The starting design is a 75-residue minibinder that lays its first strand alongside a strand of the target and rests a helix on the neighbouring surface. The target is demethylrebeccamycin-D-glucose O-methyltransferase from Veillonella.

Target sequence: MDITKRIESYWDKRSDAFNELRLQELKSPNAKAWHALLAQHIPLERPIRILDVGTGTGFFTFLLCHHGHTVTGIDMSQQMVNHARQNAATFHSTATFEKMDATKLSYENGTFDAVLSRNLTWTLPDPKAAYTEWLRVLKPKGVILNFDSDYGKTTFARNEGHVHANVDSQILDECTAIKNSLTISQETRPAWDLKTCKQLGAHEVSLVPDVRPYVQQDMSLQYEEIPIFMMRVVK

Starting binder: GHLLVNWNGDTEELVIEYGRFRVRYLFDDPEPPASKEVFRLLEQIFAAYEAGDERRVERLMRKLRRRVREFDRRR

Predicted structure:
């Protein structure tokens, strides 16, 4: 089976559980902390146009639409997009969602002021192609904020957050097999990511190795026991 | 300590900060062999940092500082 279809199928199966988690997170004090963190690194003081890549069920997209920005969320999983659209209807949000490959964006050059992604690039078969496209669709001086963890270097435990507590072992084995087959799992992140974005012509690249201290405000919503790095890229 | 890394295309400098350490490496040429070692050390620093091994991070930062000073002397 094609690796891209395996990744899509895996996330389709996980979409219900992730939707429940992300809705809890959106209602929690973690959401306000995430917004404060984003506001330190992109110009949120005025309405801007934002692409949320790997939006899942819409966490960043809804957060930023609530603050007056024009936000489009994309995900390769149709089930994630379905959840996100249903959430948008429930919230009466102007957010829009599309099924789209993060490495093959349908937008013109220079469309967005910012590109955001959380918990995505570790799953990509071609993360360099993704960064290339994210830089392409950014306006000059536009910003990418990529939040991720180096999951290629970890073994997923059964207690890896609440989303894994009730997951069939065959589903976790499939996730591990997919992860271990991806070339990004062999790279040391986020140092590899900085090197890659520099080589792609980024004007500036900054790394913060762990943002969990800034965003973990609700003790009942624990992030994984692995750092969440932030890479900030300026076009 | 906090680990911060910044590359700036205007100055072509990579700055790595950890605790009292601040190392500045200039990419003023097509990537020489020195840049491969700097990135290799940076990878080791992030790995040590993720493992919570502060002593190893400090040792690697000292090694990085020494190696960058040696590269600068040869410029």
């Amino acid at each position: 089976m094609d690796i891209t279809k395996r990744i899509e199928s895996y996330w389709d199966k996980r979409s219900d559980a992730f939707n429940e988690l992300r809705l809890q997170e959106l209602k929690s004090p973690n959401a306000k902390a995430w917004h404060a963190l984003l506001a330190q690194h992109i110009p949120l003081e005025r309405p801007i146009r934002i692409l949320d890549v790997g939006t899942g069920t819409g966490f960043f997209t809804f957060l930023l639409c609530h603050h007056g920005h024009t936000v489009t969320g994309i995900d390769m999983s149709q089930q994630m997009v379905n959840h996100a659209r249903q959430n948008a209807a429930t919230f009466h949000s102007t957010a829009t969602f599309e099924k789209m490959d993060a490495t093959k964006l349908s937008y013109e050059n220079g469309t967005f002021d910012a590109v955001l992604s959380r918990n995505l690039t570790w799953t990509l078969p071609d993360p360099k192609a993704a960064y290339t496209e994210w830089l392409r669709v950014l306006k000059p001086k536009g910003v990418i904020l990529n939040f991720d963890s180096d999951y290629g270097k970890t073994t997923f435990a059964r207690n890896e957050g609440h989303v894994h507590a009730n997951v069939d072992s065959q589903i976790l084995d499939e996730c591990t097999a997919i992860k271990n087959s991806l070339t990004i799992s062999q790279e040391t992140r986020p140092a590899w990511d900085l090197k890659t974005c520099k080589q792609l012509g980024a004007h500036e690249v900054s790394l913060v190795p762990d943002v969990r201290p800034y965003v973990q405000q609700d003790m009942s919503l624990q992030y994984e026991e692995i750092p969440i790095f932030m890479m900030r890229v300026v076009k | 300590g906090h680990l911060l890394v910044n590359w700036n295309g205007d100055t072509e400098e990579l700055v790595i900060e950890y605790g009292r350490f601040r190392v500045r490496y200039l990419f003023d040429d097509p990537e020489p062999p020195a840049s491969k070692e700097v990135f290799r050390l940076l990878e080791q620093i992030f790995a040590a940092y993720e493992a919570g091994d502060e002593r190893r991070v400090e040792r690697l930062m000292r090694k990085l500082r020494r190696r960058v000073r040696e590269f600068d002397r040869r410029r």

Binder residues V5, W7 and G9 form backbone hydrogen bonds with target L207, V205 and H203, respectively. Along the binder's helix, F39 meets target L194 and K195, F46 covers target P190, L207 and P209, and Y49 also leans on P209. Every structure and effect on binding described here comes from computation, not experiment.

## Step 1: N6H

What does N6H, in the binder's first strand, do?

Result: The predicted effect is neutral, and the starting design remains the running best. Histidine keeps asparagine's hydrogen bond to target S206 and also touches target E204, without evident benefit.

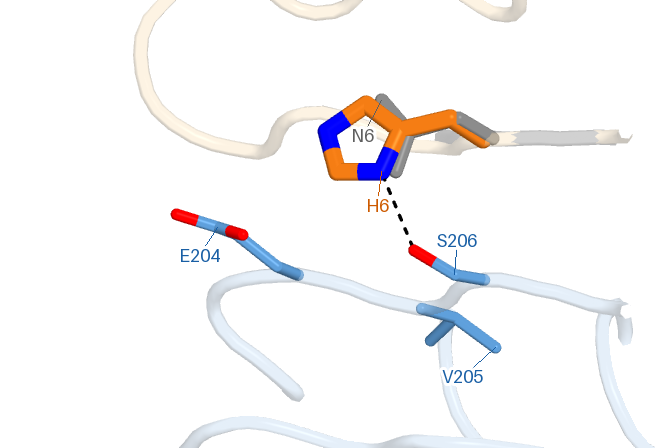
N6H beside target E204, V205 and S206, with the old side chain gray, the new one orange and target residues blue. The close-ups each come from a single predicted structure, whose polar contacts are dashed; the text counts only contacts that most of the models share.

## Step 2: D10S and F46L

How does the binder fare with two smaller side chains, D10S in a loop and F46L in the helix?

Result: The prediction hardly moves, so neither edit is kept. Serine gives up aspartate's hydrogen bond to target H203. Leucine still meets target L207 and P209 while trading P190 for A191, which suggests that this nonpolar patch does not require an aromatic ring.

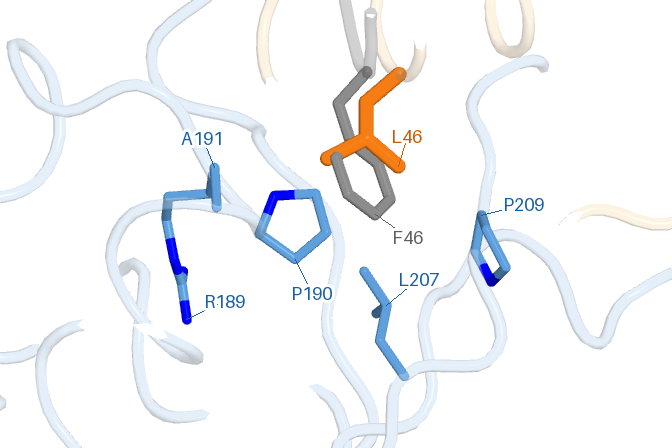
F46L with target P190, A191, L207 and P209.

## Step 3: L3F, F39Q and E43D

What if L3F, just before the first strand, joins F39Q and E43D in the helix?

Result: The predicted effect is strongly negative, and the edits are dropped. F3 retains the contact with target P209, but polar Q39 loses target L194 and only grazes K195. The shorter D43 scarcely reaches target T188, and binder L14 also loses L194. A less well seated helix is a plausible cause, though no edit is isolated.

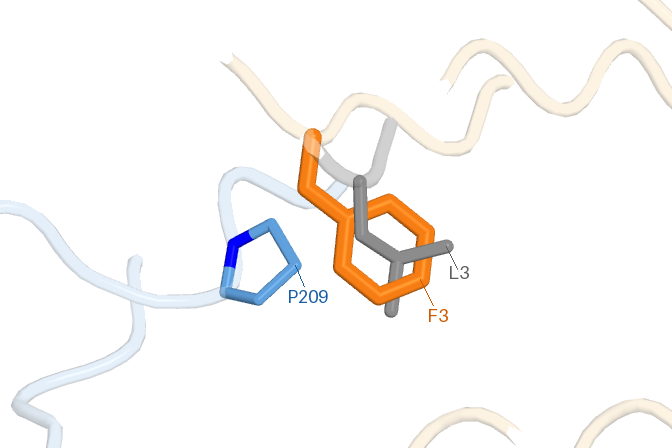
L3F beside target P209.

## Step 4: L3V, V5F and L42V

Can hydrophobic residues be resized, with L3V in the opening loop, V5F in the strand and L42V in the helix?

Result: This set has a large negative predicted effect and is discarded. V3 still touches target P209, and F5 keeps both the backbone bond and the contact with target L207. The shorter V42 nearly loses target A191. These modest differences do not fully explain so large a decline.

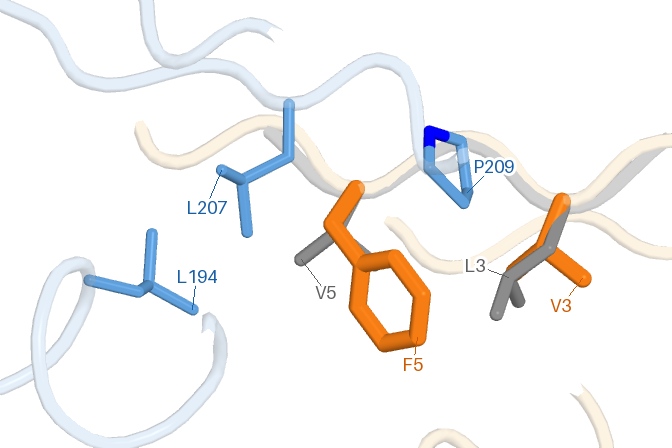
V5F and L3V with target L194, L207 and P209.

## Step 5: W7F, F39Q and E50K

What follows from W7F in the strand, together with F39Q and the charge reversal E50K in the helix?

Result: The predicted effect is sharply negative, leaving the running best unchanged. Beforehand, W7 lies against target K198, F39 against L194 and K195, and E50 against P227, near the like-charged target D150. Lysine might seem suited to that acidic neighbour, but the edited binder cannot be placed reliably, so its contacts are unknown.

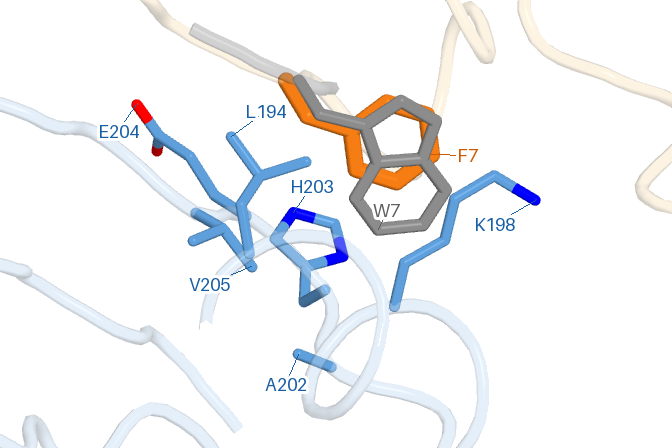
W7F with target L194, K198 and V205.

## Step 6: N6R, F39K and E43V

How about N6R in the strand, with F39K and E43V in the helix?

Result: A large negative predicted effect rules the set out. The original residues bond to target S206 and touch L194, K195 and T188, whereas the variant has no dependable modelled position. Putting a charge beside target K195 may be unfavorable, but the other edits could also be responsible.

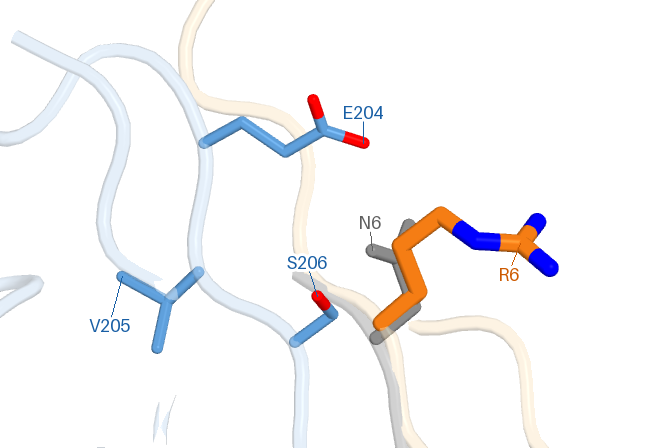
N6R beside target E204, V205 and S206.

## Step 7: N6I and F39V

What do branched hydrophobic residues do, through N6I in the strand and F39V in the helix?

Result: Their predicted effect is strongly negative, and the starting design stays. I6 touches target E204 and S206 but lacks the hydrogen bond. V39 has no lasting contact with the target, and binder L14 loses target L194, although binder D28 gains a backbone hydrogen bond to target K198. Valine may be too short for position 39, but its share of the loss is uncertain.

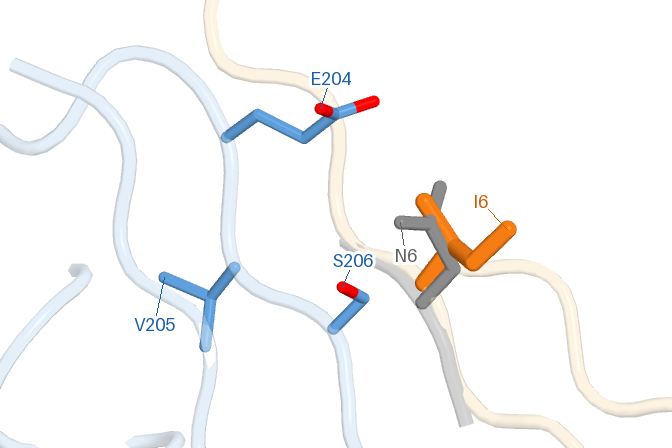
N6I beside target E204, V205 and S206.

## Step 8: W7Y

What happens when W7Y alone exchanges one aromatic strand residue for another?

Result: The predicted effect is positive, and W7Y enters the running best. Tyrosine preserves the contact with target K198 and the backbone bond to target V205, and now also nestles against V205. Its smaller ring may fit better beside the paired strands.

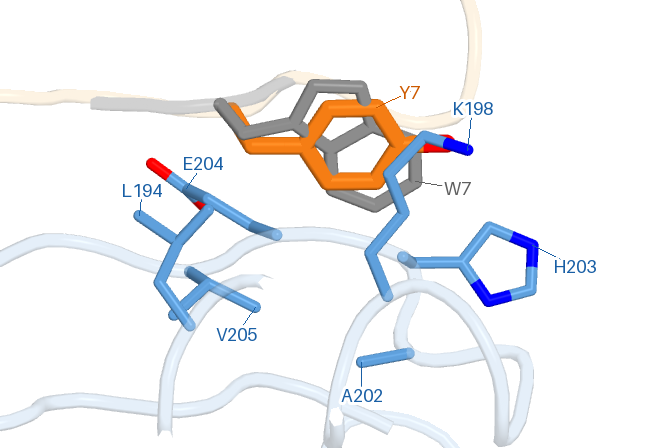
W7Y with target L194, K198 and V205.

## Step 9: P30V

Does P30V, which replaces a rigid proline in a binder loop, matter?

Result: Its predicted effect is neutral, and it is set aside. Neither residue stays in touch with the target. A salt bridge between binder E31 and target K198 disappears at little apparent cost.

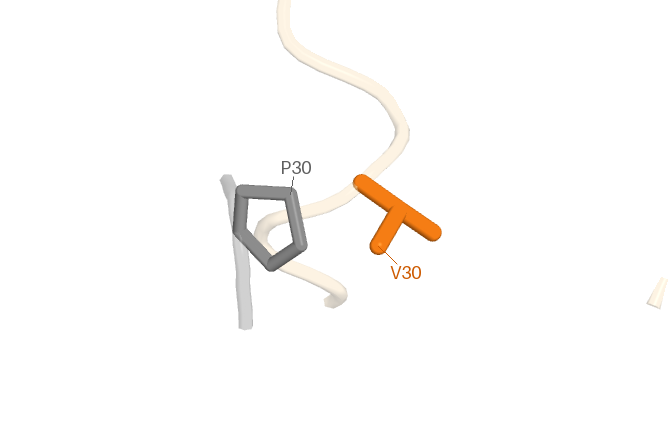
P30V, with no target residue near enough to be drawn.

## Step 10: F27W, P30V and F46L

What if the loop edits F27W and P30V accompany F46L in the helix?

Result: Together they have a positive predicted effect, and all are carried forward. F27 touches target K198; the larger W27 also reaches K195 and makes a backbone hydrogen bond to K198. L46 keeps target P190, L207 and P209 and adds A191, which binder L42 loses. Binder D29 replaces E31 as the salt-bridge partner of K198.

Tryptophan's broad ring may suit the long carbon chains of these lysines. However, F27W is not tested alone, so the gain belongs to the combination.

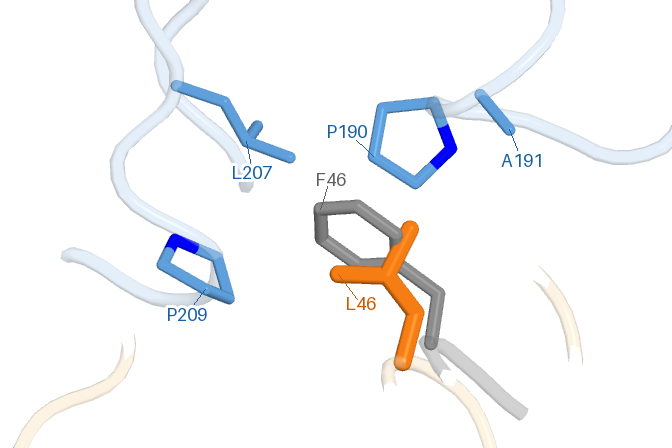
F46L among target P190, A191, L207 and P209.

## Step 11: D29E and Y49R

How does the running best respond to D29E in the loop and Y49R in the helix?

Result: The predicted effect is strongly negative, so both are rejected. E29 maintains the salt bridge to target K198, but R49 loses tyrosine's hold on target P209. Binder Y7 also loses its side-chain contact with target V205, and W27 loses target K195 and the bond to K198. Aromatic rings often stack well on proline, so removing one may contribute.

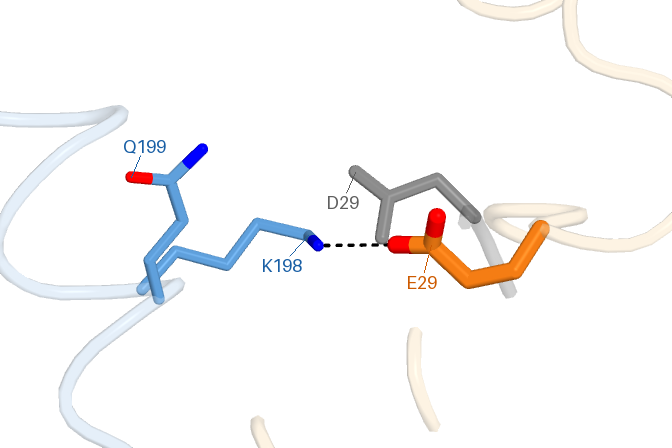
D29E near target K198 and Q199.

## Step 12: L3W, F39Y and Y49F

What comes of the aromatic edits L3W, in the opening loop, and F39Y and Y49F, in the helix?

Result: The set is dropped after a large negative predicted effect. W3 and F49 both keep target P209, and F49 adds D210. Y39 retains target A191 and K195 but loses L194. Elsewhere, binder Y7 no longer nestles against target V205, and D10 loses its bond to target H203. Added bulk may disturb the fit, though no single cause emerges.

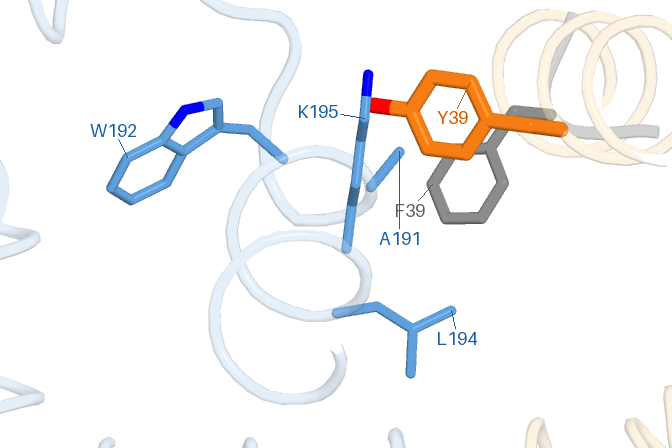
F39Y with target A191, W192, L194 and K195.

## Step 13: N6H

Does the strand edit N6H behave differently in the present running best?

Result: Again the predicted effect is neutral, and asparagine stays. Here N6 simply touches target S206, while histidine hydrogen-bonds to it and reaches target E204. As before, an added contact need not bring a gain.

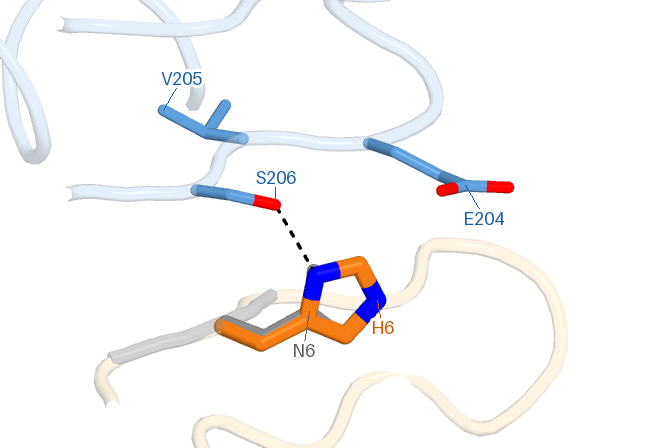
N6H alongside target E204, V205 and S206.

## Step 14: F39L and E50W

What happens when F39L shrinks one helix residue and E50W enlarges another?

Result: The predicted effect is positive, and both join the running best. L39 keeps target K195 but gives up A191 and L194. Where E50 touches only target P227, W50 also spreads over P190 and P209 and hydrogen-bonds to the P209 backbone. A large ring plausibly suits these prolines better than a carboxylate near target D150, although the two edits are not separated.

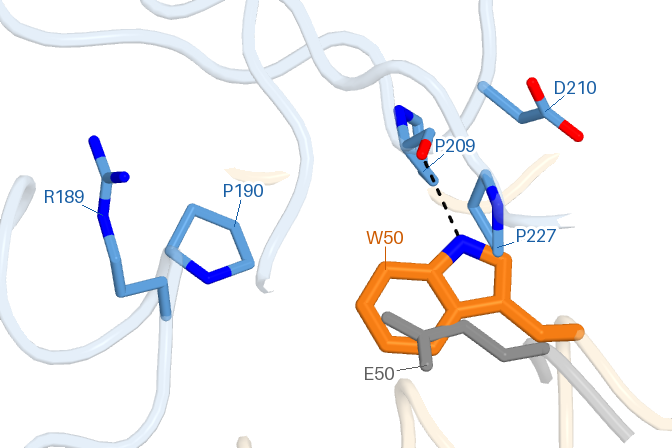
E50W among target P190, P209 and P227.

## Step 15: G9L

What does adding a side chain through G9L, in the loop after the first strand, do?

Result: The predicted effect is negligible, so glycine remains. Leucine keeps the backbone bond to target H203 and also rests against that residue, with no apparent advantage.

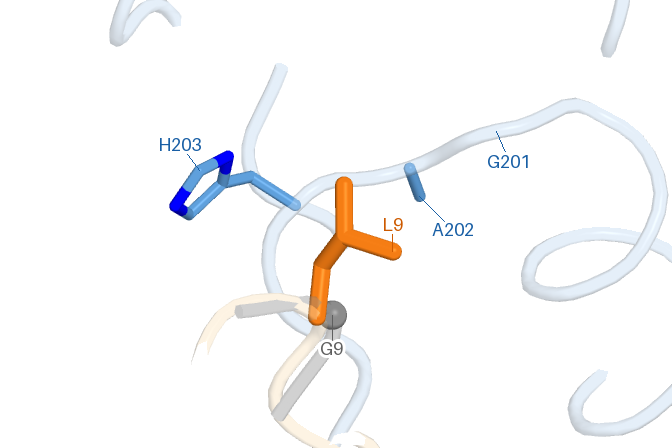
G9L beside target G201, A202 and H203.

## What the predictions favor

The overall best is the design from step 14, carrying W7Y, F27W, P30V, F39L, F46L and E50W. Its predicted binding is far better than the start's, and its interface is modelled with confidence.

Final binder: GHLLVNYNGDTEELVIEYGRFRVRYLWDDVEPPASKEVLRLLEQILAAYWAGDERRVERLMRKLRRRVREFDRRR

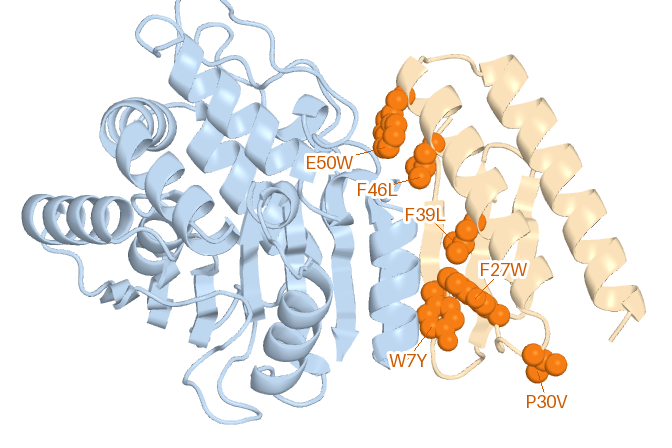
The final complex, with the target pale blue, the binder pale orange and side chains that differ from the start as orange spheres.

The predictions favor a binder that pairs its backbone at positions 5, 7 and 9 with the target strand from H203 to L207. Tyrosine at binder position 7 is the only gain traced to a single edit. Around target K195 and K198, the favored combination supplies a broad ring at 27 and an acid at 29. Over target P190, P209 and P227, it supplies leucines at 3 and 46, tyrosine at 49 and tryptophan at 50.

At binder position 39, the predictions favor phenylalanine or leucine. Every variant with glutamine, lysine, valine or tyrosine there fares far worse, though always alongside other edits. With the same caveat, they argue against arginine at 49 and against resizing positions 3, 5 and 42 together. Extra contacts from histidine at 6 or leucine at 9 bring no predicted benefit.